# Nanobody substitutions against a Campylobacterota HD domain-containing protein

The target was an HD domain-containing protein from Campylobacterota.

Target sequence: MKQFKYKNLITKIRTEFKIDYYGDHGINHWQRVYENTQNLASYYNIESEVFELFALLHDSKRENENIDKYHGKRAAIFIQELLDNNEISLNSEDAQRLIYACANHTHSDTKDPLFSDIIVQICFDSDRLDIGRVGCDIDIKYLATSYAKSLKSI

Starting nanobody, numbered sequentially rather than by an antibody scheme: DVQLVESGGGLVQAGGSLRLSCAASGFTFSGSQMYWGRQAPGKGREWVSDIYWNGIRTYYASSVKGRFTISRDNAKNTLYLQMNNLKPEDTALYYCVKWYYTVEGGLLDVWGQGTQVTVSS

Here is the predicted structure of the unmutated complex.
Amino acid sequence: MKQFKYKNLITKIRTEFKIDYYGDHGINHWQRVYENTQNLASYYNIESEVFELFALLHDSKRENENIDKYHGKRAAIFIQELLDNNEISLNSEDAQRLIYACANHTHSDTKDPLFSDIIVQICFDSDRLDIGRVGCDIDIKYLATSYAKSLKSI
Amino acid sequence: DVQLVESGGGLVQAGGSLRLSCAASGFTFSGSQMYWGRQAPGKGREWVSDIYWNGIRTYYASSVKGRFTISRDNAKNTLYLQMNNLKPEDTALYYCVKWYYTVEGGLLDVWGQGTQVTVSS
């Protein structure tokens, strides 16, 4: 089990978190998403700081456990604030990957060039592979990477 | 309107040095993460180097690390790229870039017109 290294960020997220920290979109979900990123990233032989930050931040600004249309965009604005305050540090490419992945993790927008970025695709699939926590099955067509599709088929 | 004007390019022999400048206006420069990109003939755009608004954190592509130094002067609204030990593969049109995120438009960027760097062997 990989542990989160961003301890101060976790404290900040928890302090501002508006739903149950141990609920369906809380810390245990973030941990499973992070583990999924590491599994997928290992298959593709990729390492990125974006994976841990996506896991911690993608649902960080949810206001409920159900339909929350804009929580991804709120997370993107929060990431912009964290970057501006030096609470996280990324080069421009990784910052854009993180912002895009969080803003769009609930939608399949295939027209932005960042959709095809492998780090972004791993982030999307890592979240989608955790859908079983709420008793649902994922439709394979909504997974982006071939490896994630192969895992769900089995 | 965001405006970015690059200068300082030119023809230089391999092993030489150039210093690029980017004059910025139309936004709060001192609050912005900025980067240099480049485009070689017939190639796609390549990210080169990044700098945070306060100048403390910098990032470099592996192909330029140790040879290029990014810096900024917030009082002059100017971004710099010091390029040392230039190689023919550094020949490109160099751009400075401002990027940002909005809820309405998503990720957006503005590129300058660029300044040409040509490195002869």

Nothing here was measured: every structure and every effect on binding is a prediction.

## Y52N

In the starting nanobody, which served as the first parent, Y52 of CDR2 rested against target N86 and hydrogen-bonded to the backbone of target I88. With asparagine there, the design was predicted to bind more tightly, and it became the parent.

N52 only grazed target N86, so the contacts did not explain the gain. Possibly the bulky ring cost more to accommodate beside this target loop than its interactions repaid.

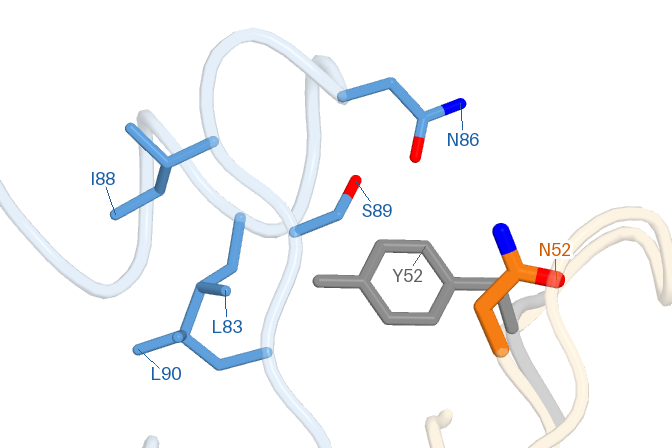
Y52N, with the old side chain in gray, the new one in orange, and target L83, N86, I88, S89 and L90 in blue. The close-ups each come from a single predicted structure, whose polar contacts are dashed; the description keeps to bonds found in a majority of the models.

## Y100S

Serine replaced the binder's Y100, a CDR3 residue that just brushed target Q80. By the model, this design was far less likely to bind than the parent, and it was dropped.

No reliable binding pose emerged. Since the tyrosine had so little direct contact to lose, its bulk may have mattered for holding CDR3 in shape.

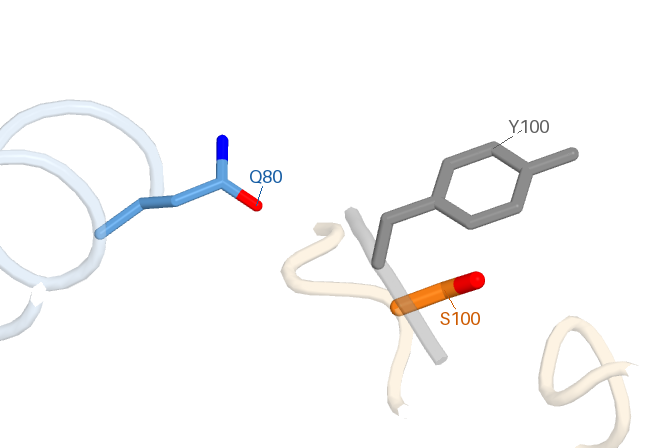
Binder Y100S, laid onto the parent's pose beside target Q80.

## L107H

L107 in CDR3, which lay against target Q96, I99 and Y100, was changed to histidine. The design badly underperformed in silico, so leucine stayed.

The model could not place the nanobody with confidence. Leucine suits a helical surface with aliphatic and aromatic side chains, and a polar imidazole probably paid a desolvation cost there without matching the fit.

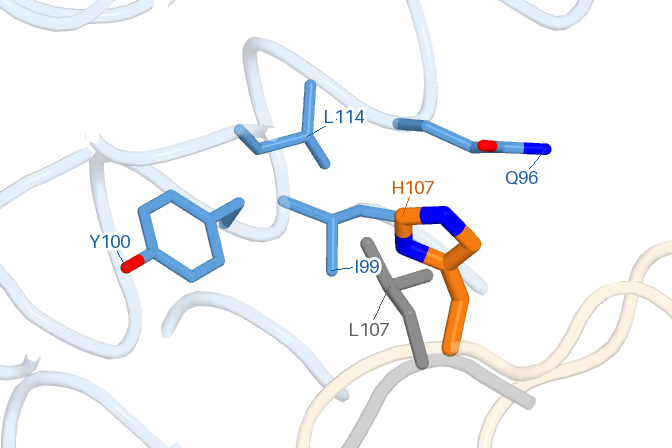
L107H, laid onto the parent's pose with target Q96, I99, Y100 and L114.

## Y100W

The binder's Y100, with its glancing contact to target Q80, was changed to tryptophan. This design outperformed the parent in silico, and W100 was carried forward alongside N52.

Tryptophan hardly touched Q80 either, although binder W53 gained packing against target N86. Taken with the serine result, this suggested that a large aromatic residue here supports the binding conformation indirectly. A contact map alone would have made the position look dispensable.

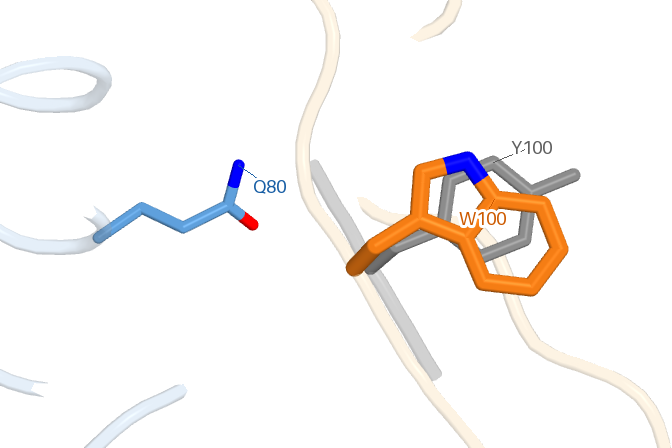
Binder Y100W beside target Q80.

## R57T

Threonine took the place of R57, a CDR2 residue that leaned on target S89. Predicted binding was essentially unchanged, and the parent kept its arginine.

The shorter T57 scarcely reached S89. That contact apparently contributed little, and the positive charge did not seem necessary either.

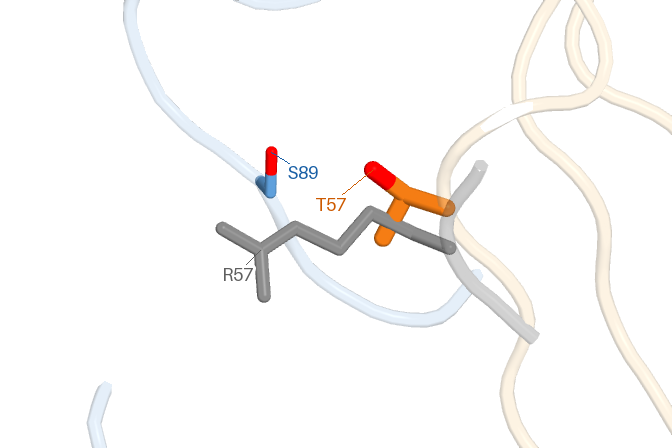
R57T beside target S89.

## Y59R

Y59 in CDR2 lay along the target's loop residues L90 and N91. Substituting arginine made the nanobody much less likely to bind, by the model, and the parent stood.

There was no trustworthy pose to inspect. A flat, rigid ring can cover a stretch of loop, whereas arginine is flexible and costly to shield from water, which may explain why it could not stand in.

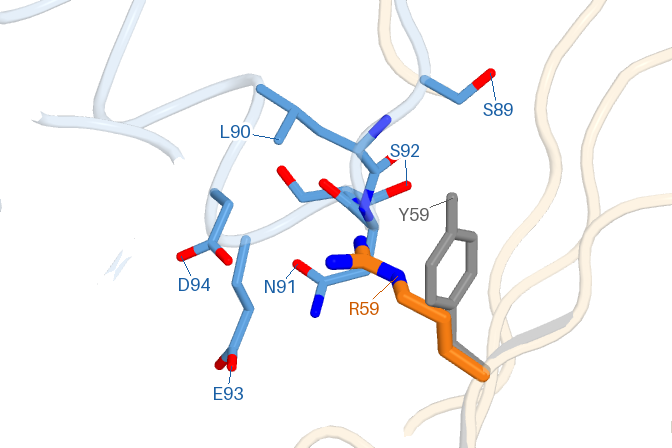
Y59R, laid onto the parent's pose with target residues S89 through D94.

## Y101F

This substitution removed the hydroxyl from Y101 in CDR3, whose side chain sat against target A76, I77, I99 and A103 while its backbone hydrogen-bonded to target Q80. The design was predicted to bind far more weakly and was not kept.

F101 preserved all of those contacts, and binder V103 gained a backbone hydrogen bond to target K73. Over in CDR2, however, W53 lost both its hydrogen bond and its packing with target N86. The hydroxyl may have influenced solvation or the seating of the nanobody, but the local contacts did not account for so large a drop.

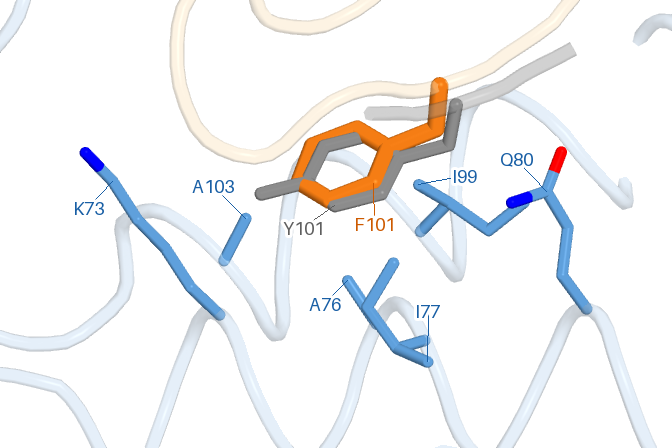
Y101F among target K73, A76, I77, Q80, I99 and A103.

## Q33S

Q33 in CDR1, which hydrogen-bonded to the backbone of target L90, was shortened to serine. In silico, the result underperformed the parent by a wide margin, so glutamine remained.

S33 made no consistent contact with the target. The pose shifted, and binder W53 lost its hydrogen bond and packing with target N86. Serine is polar too, but was probably too short to reach the backbone that glutamine had held.

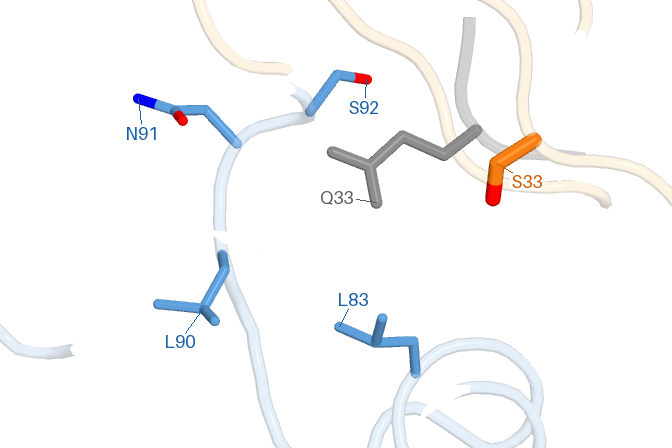
Q33S near target L83, L90, N91 and S92.

## W53A

W53 in CDR2 hydrogen-bonded to the backbone of target D84 and met target N86 through both packing and a hydrogen bond. Cutting it back to alanine gave a design that was more likely to bind, by the model. The parent now carried Y52N+W53A+Y100W.

The backbones of binder A53 and N54 each hydrogen-bonded to target N86, and N54 also packed against it. Binder Y59 gained a hydrogen bond to target S89, while N52 lost one that it had been making to N86 in the parent. Removing the indole plausibly let CDR2 settle against the target loop and use its main chain. A side chain with good contacts can still stand in the way of a better arrangement.

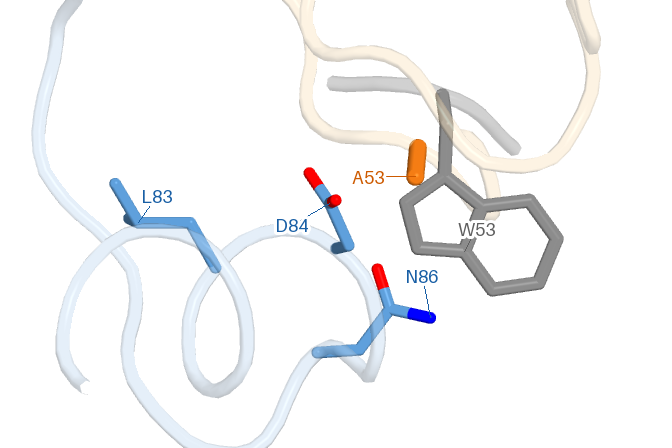
W53A near target L83, D84 and N86.

## W99P

Proline replaced W99 in CDR3, which hydrogen-bonded to target S92 and covered target S92, A95, Q96 and I99. Much weaker binding was predicted, and the substitution was discarded.

The model found no convincing pose. Proline offers neither the broad face of an indole nor its hydrogen-bond donor, and its restricted backbone may also have distorted CDR3.

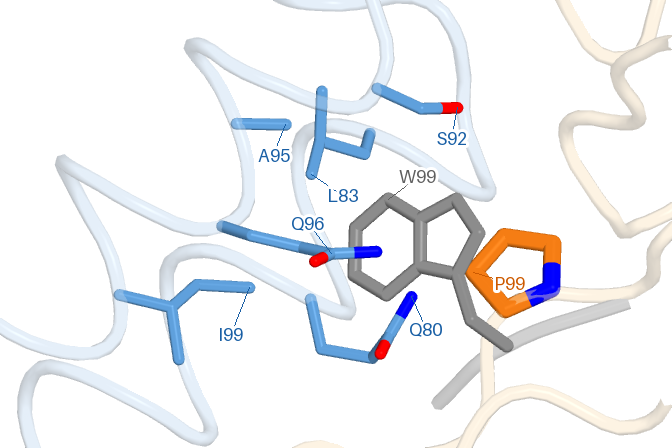
W99P, laid onto the parent's pose with target S92, A95, Q96 and I99.

## Y101A

The binder's Y101, seated against target A76, I77, I99 and A103 with a backbone hydrogen bond to target Q80, was reduced to alanine. The model made this design far less likely to bind, and tyrosine was retained.

The complex could not be modelled with confidence. A methyl group presumably left the hydrophobic patch on these helices uncovered. Because phenylalanine had also fared poorly, the preference seemed to be for the whole tyrosine, ring and hydroxyl together.

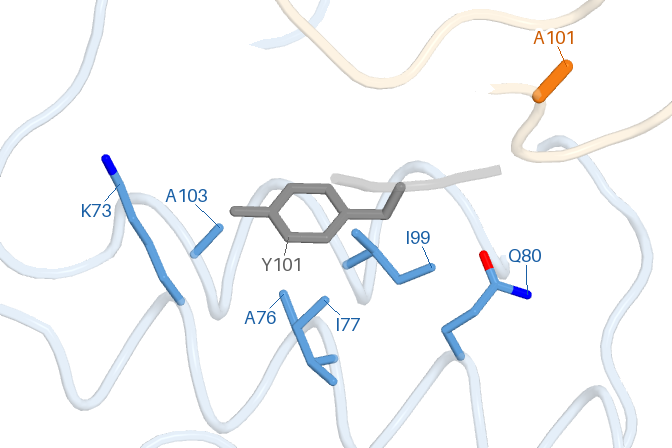
Y101A, laid onto the parent's pose with target A76, I77, Q80, I99 and A103.

## Y35H

Y35 in CDR1, which packed against target S92, was exchanged for histidine. This design heavily underperformed in silico and left the parent unchanged.

H35 still contacted S92, while binder N52 gained a hydrogen bond to target N86 and binder Y59 gained packing with target S89. The contacts therefore offered no explanation. One possibility is that the larger ring helped support neighbouring binder side chains.

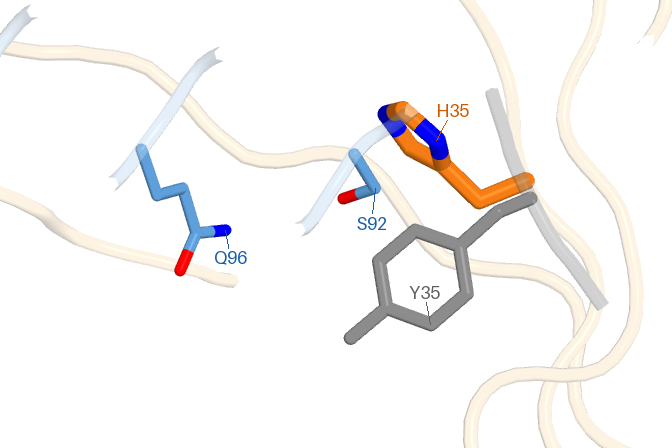
Y35H near target S92 and Q96.

## W99I

Isoleucine was placed at binder position 99, where tryptophan hydrogen-bonded to target S92 and spanned the helix from there to target I99. The nanobody was predicted to bind much more weakly, so W99 stayed.

No dependable pose was obtained. Isoleucine is hydrophobic and lacks proline's backbone ring, so the likelier problem common to both designs was the loss of the indole itself.

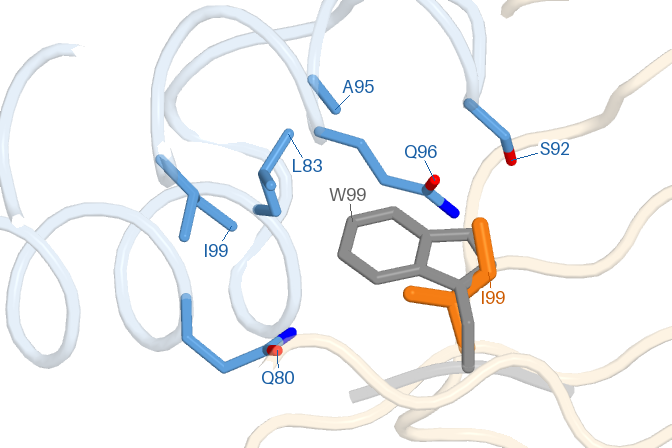
W99I, laid onto the parent's pose with target S92, A95, Q96 and I99.

## Q33A

The binder's Q33, hydrogen-bonded to the backbone of target L90, was changed to alanine. By the model, binding was less likely than for the parent, and the design was set aside.

A33 had no persistent target contact, consistent with a need for glutamine's reach and amide. The penalty was milder than for serine, though the two were compared with different parents.

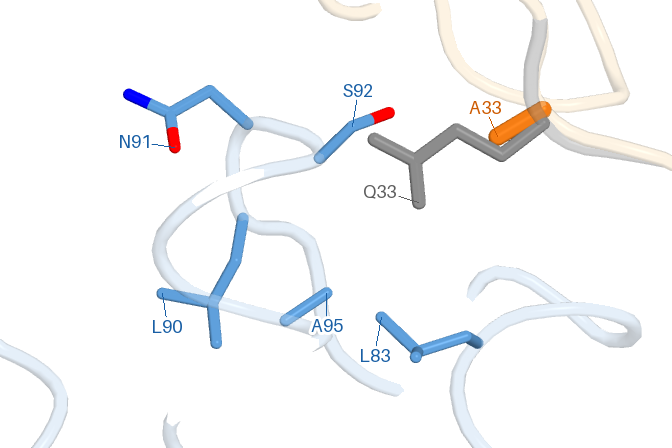
Q33A near target L83, L90, N91, S92 and A95.

## W99F

Phenylalanine replaced the binder's W99, which contacted target S92, A95, Q96 and I99 and hydrogen-bonded to S92. The design greatly underperformed the parent in silico and was not carried forward.

F99 still lay against S92, A95 and Q96, but lacked the hydrogen bond and no longer packed with target I99. Elsewhere, binder N54 lost its backbone hydrogen bond to target N86, and binder V103 lost its packing with target K73. New contacts from binder N52 to target N86 and from binder L107 to target Y100 did not compensate. Aromaticity alone seemed insufficient, and all three replacements pointed to tryptophan's size, its NH donor, or both.

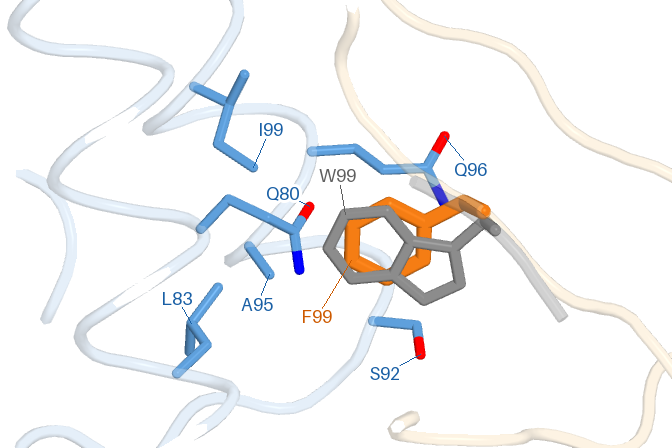
W99F among target Q80, L83, S92, A95, Q96 and I99.

## Q33H

Histidine was substituted for binder Q33, the hydrogen-bond partner of the target's L90 backbone. Predicted binding was far weaker, and the parent was retained.

H33 only skimmed target L90 and S92, although binder N52 gained a hydrogen bond to target N86. Histidine can donate a hydrogen bond, but its rigid ring probably could not put the donor where glutamine did. Serine, alanine and histidine had all lost the same bond.

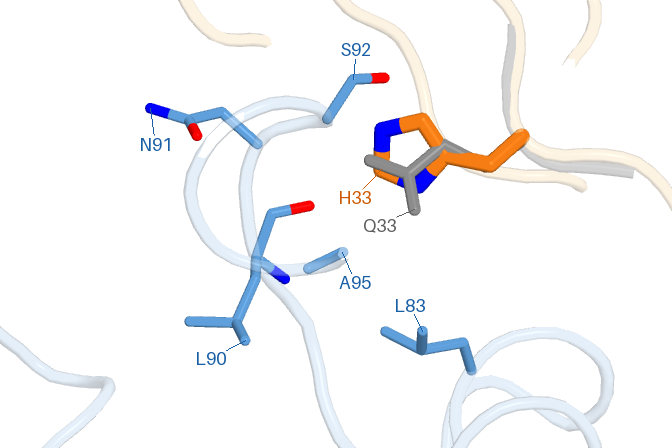
Q33H near target L83, L90, N91, S92 and A95.

## What the predictions favor for this target

The best design was Y52N+W53A+Y100W. It far outperformed the starting nanobody in silico, and its interface was predicted with confidence.

Its sequence: DVQLVESGGGLVQAGGSLRLSCAASGFTFSGSQMYWGRQAPGKGREWVSDINANGIRTYYASSVKGRFTISRDNAKNTLYLQMNNLKPEDTALYYCVKWWYTVEGGLLDVWGQGTQVTVSS

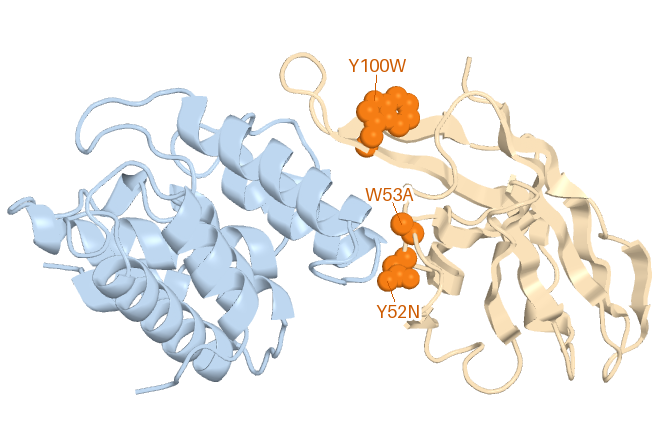
The whole final complex, with the target in pale blue, the binder in pale orange and the side chains of Y52N+W53A+Y100W as orange spheres.

On the target's helices, the predictions favor large, closely fitted CDR3 side chains. Binder W99 covered target S92, A95, Q96 and I99 and hydrogen-bonded to S92, binder Y101 occupied the patch formed by target A76, I77, I99 and A103, and binder L107 added nonpolar packing against target Q96 and I99. Binder position 100 did best with tryptophan despite having almost no target contact.

Around target S89 to S92, the model favors a binder with glutamine at 33 to reach the L90 backbone, and tyrosines at 35 and 59. Near target N86 it favors smaller residues, asparagine at 52 and alanine at 53, with the CDR2 backbone supplying hydrogen bonds. Binder position 57 tolerated threonine. Binder W47, D50, N54 and V103 also contacted the target but were never varied, so their preferences remain unknown.

By these predictions, the changes to avoid in the binder are shrinking the aromatics at 35, 99, 100 or 101, putting arginine at 59 or histidine at 107, and giving up the hydrogen bond from Q33. Even the conservative-looking W99F and Y101F carried large computed penalties.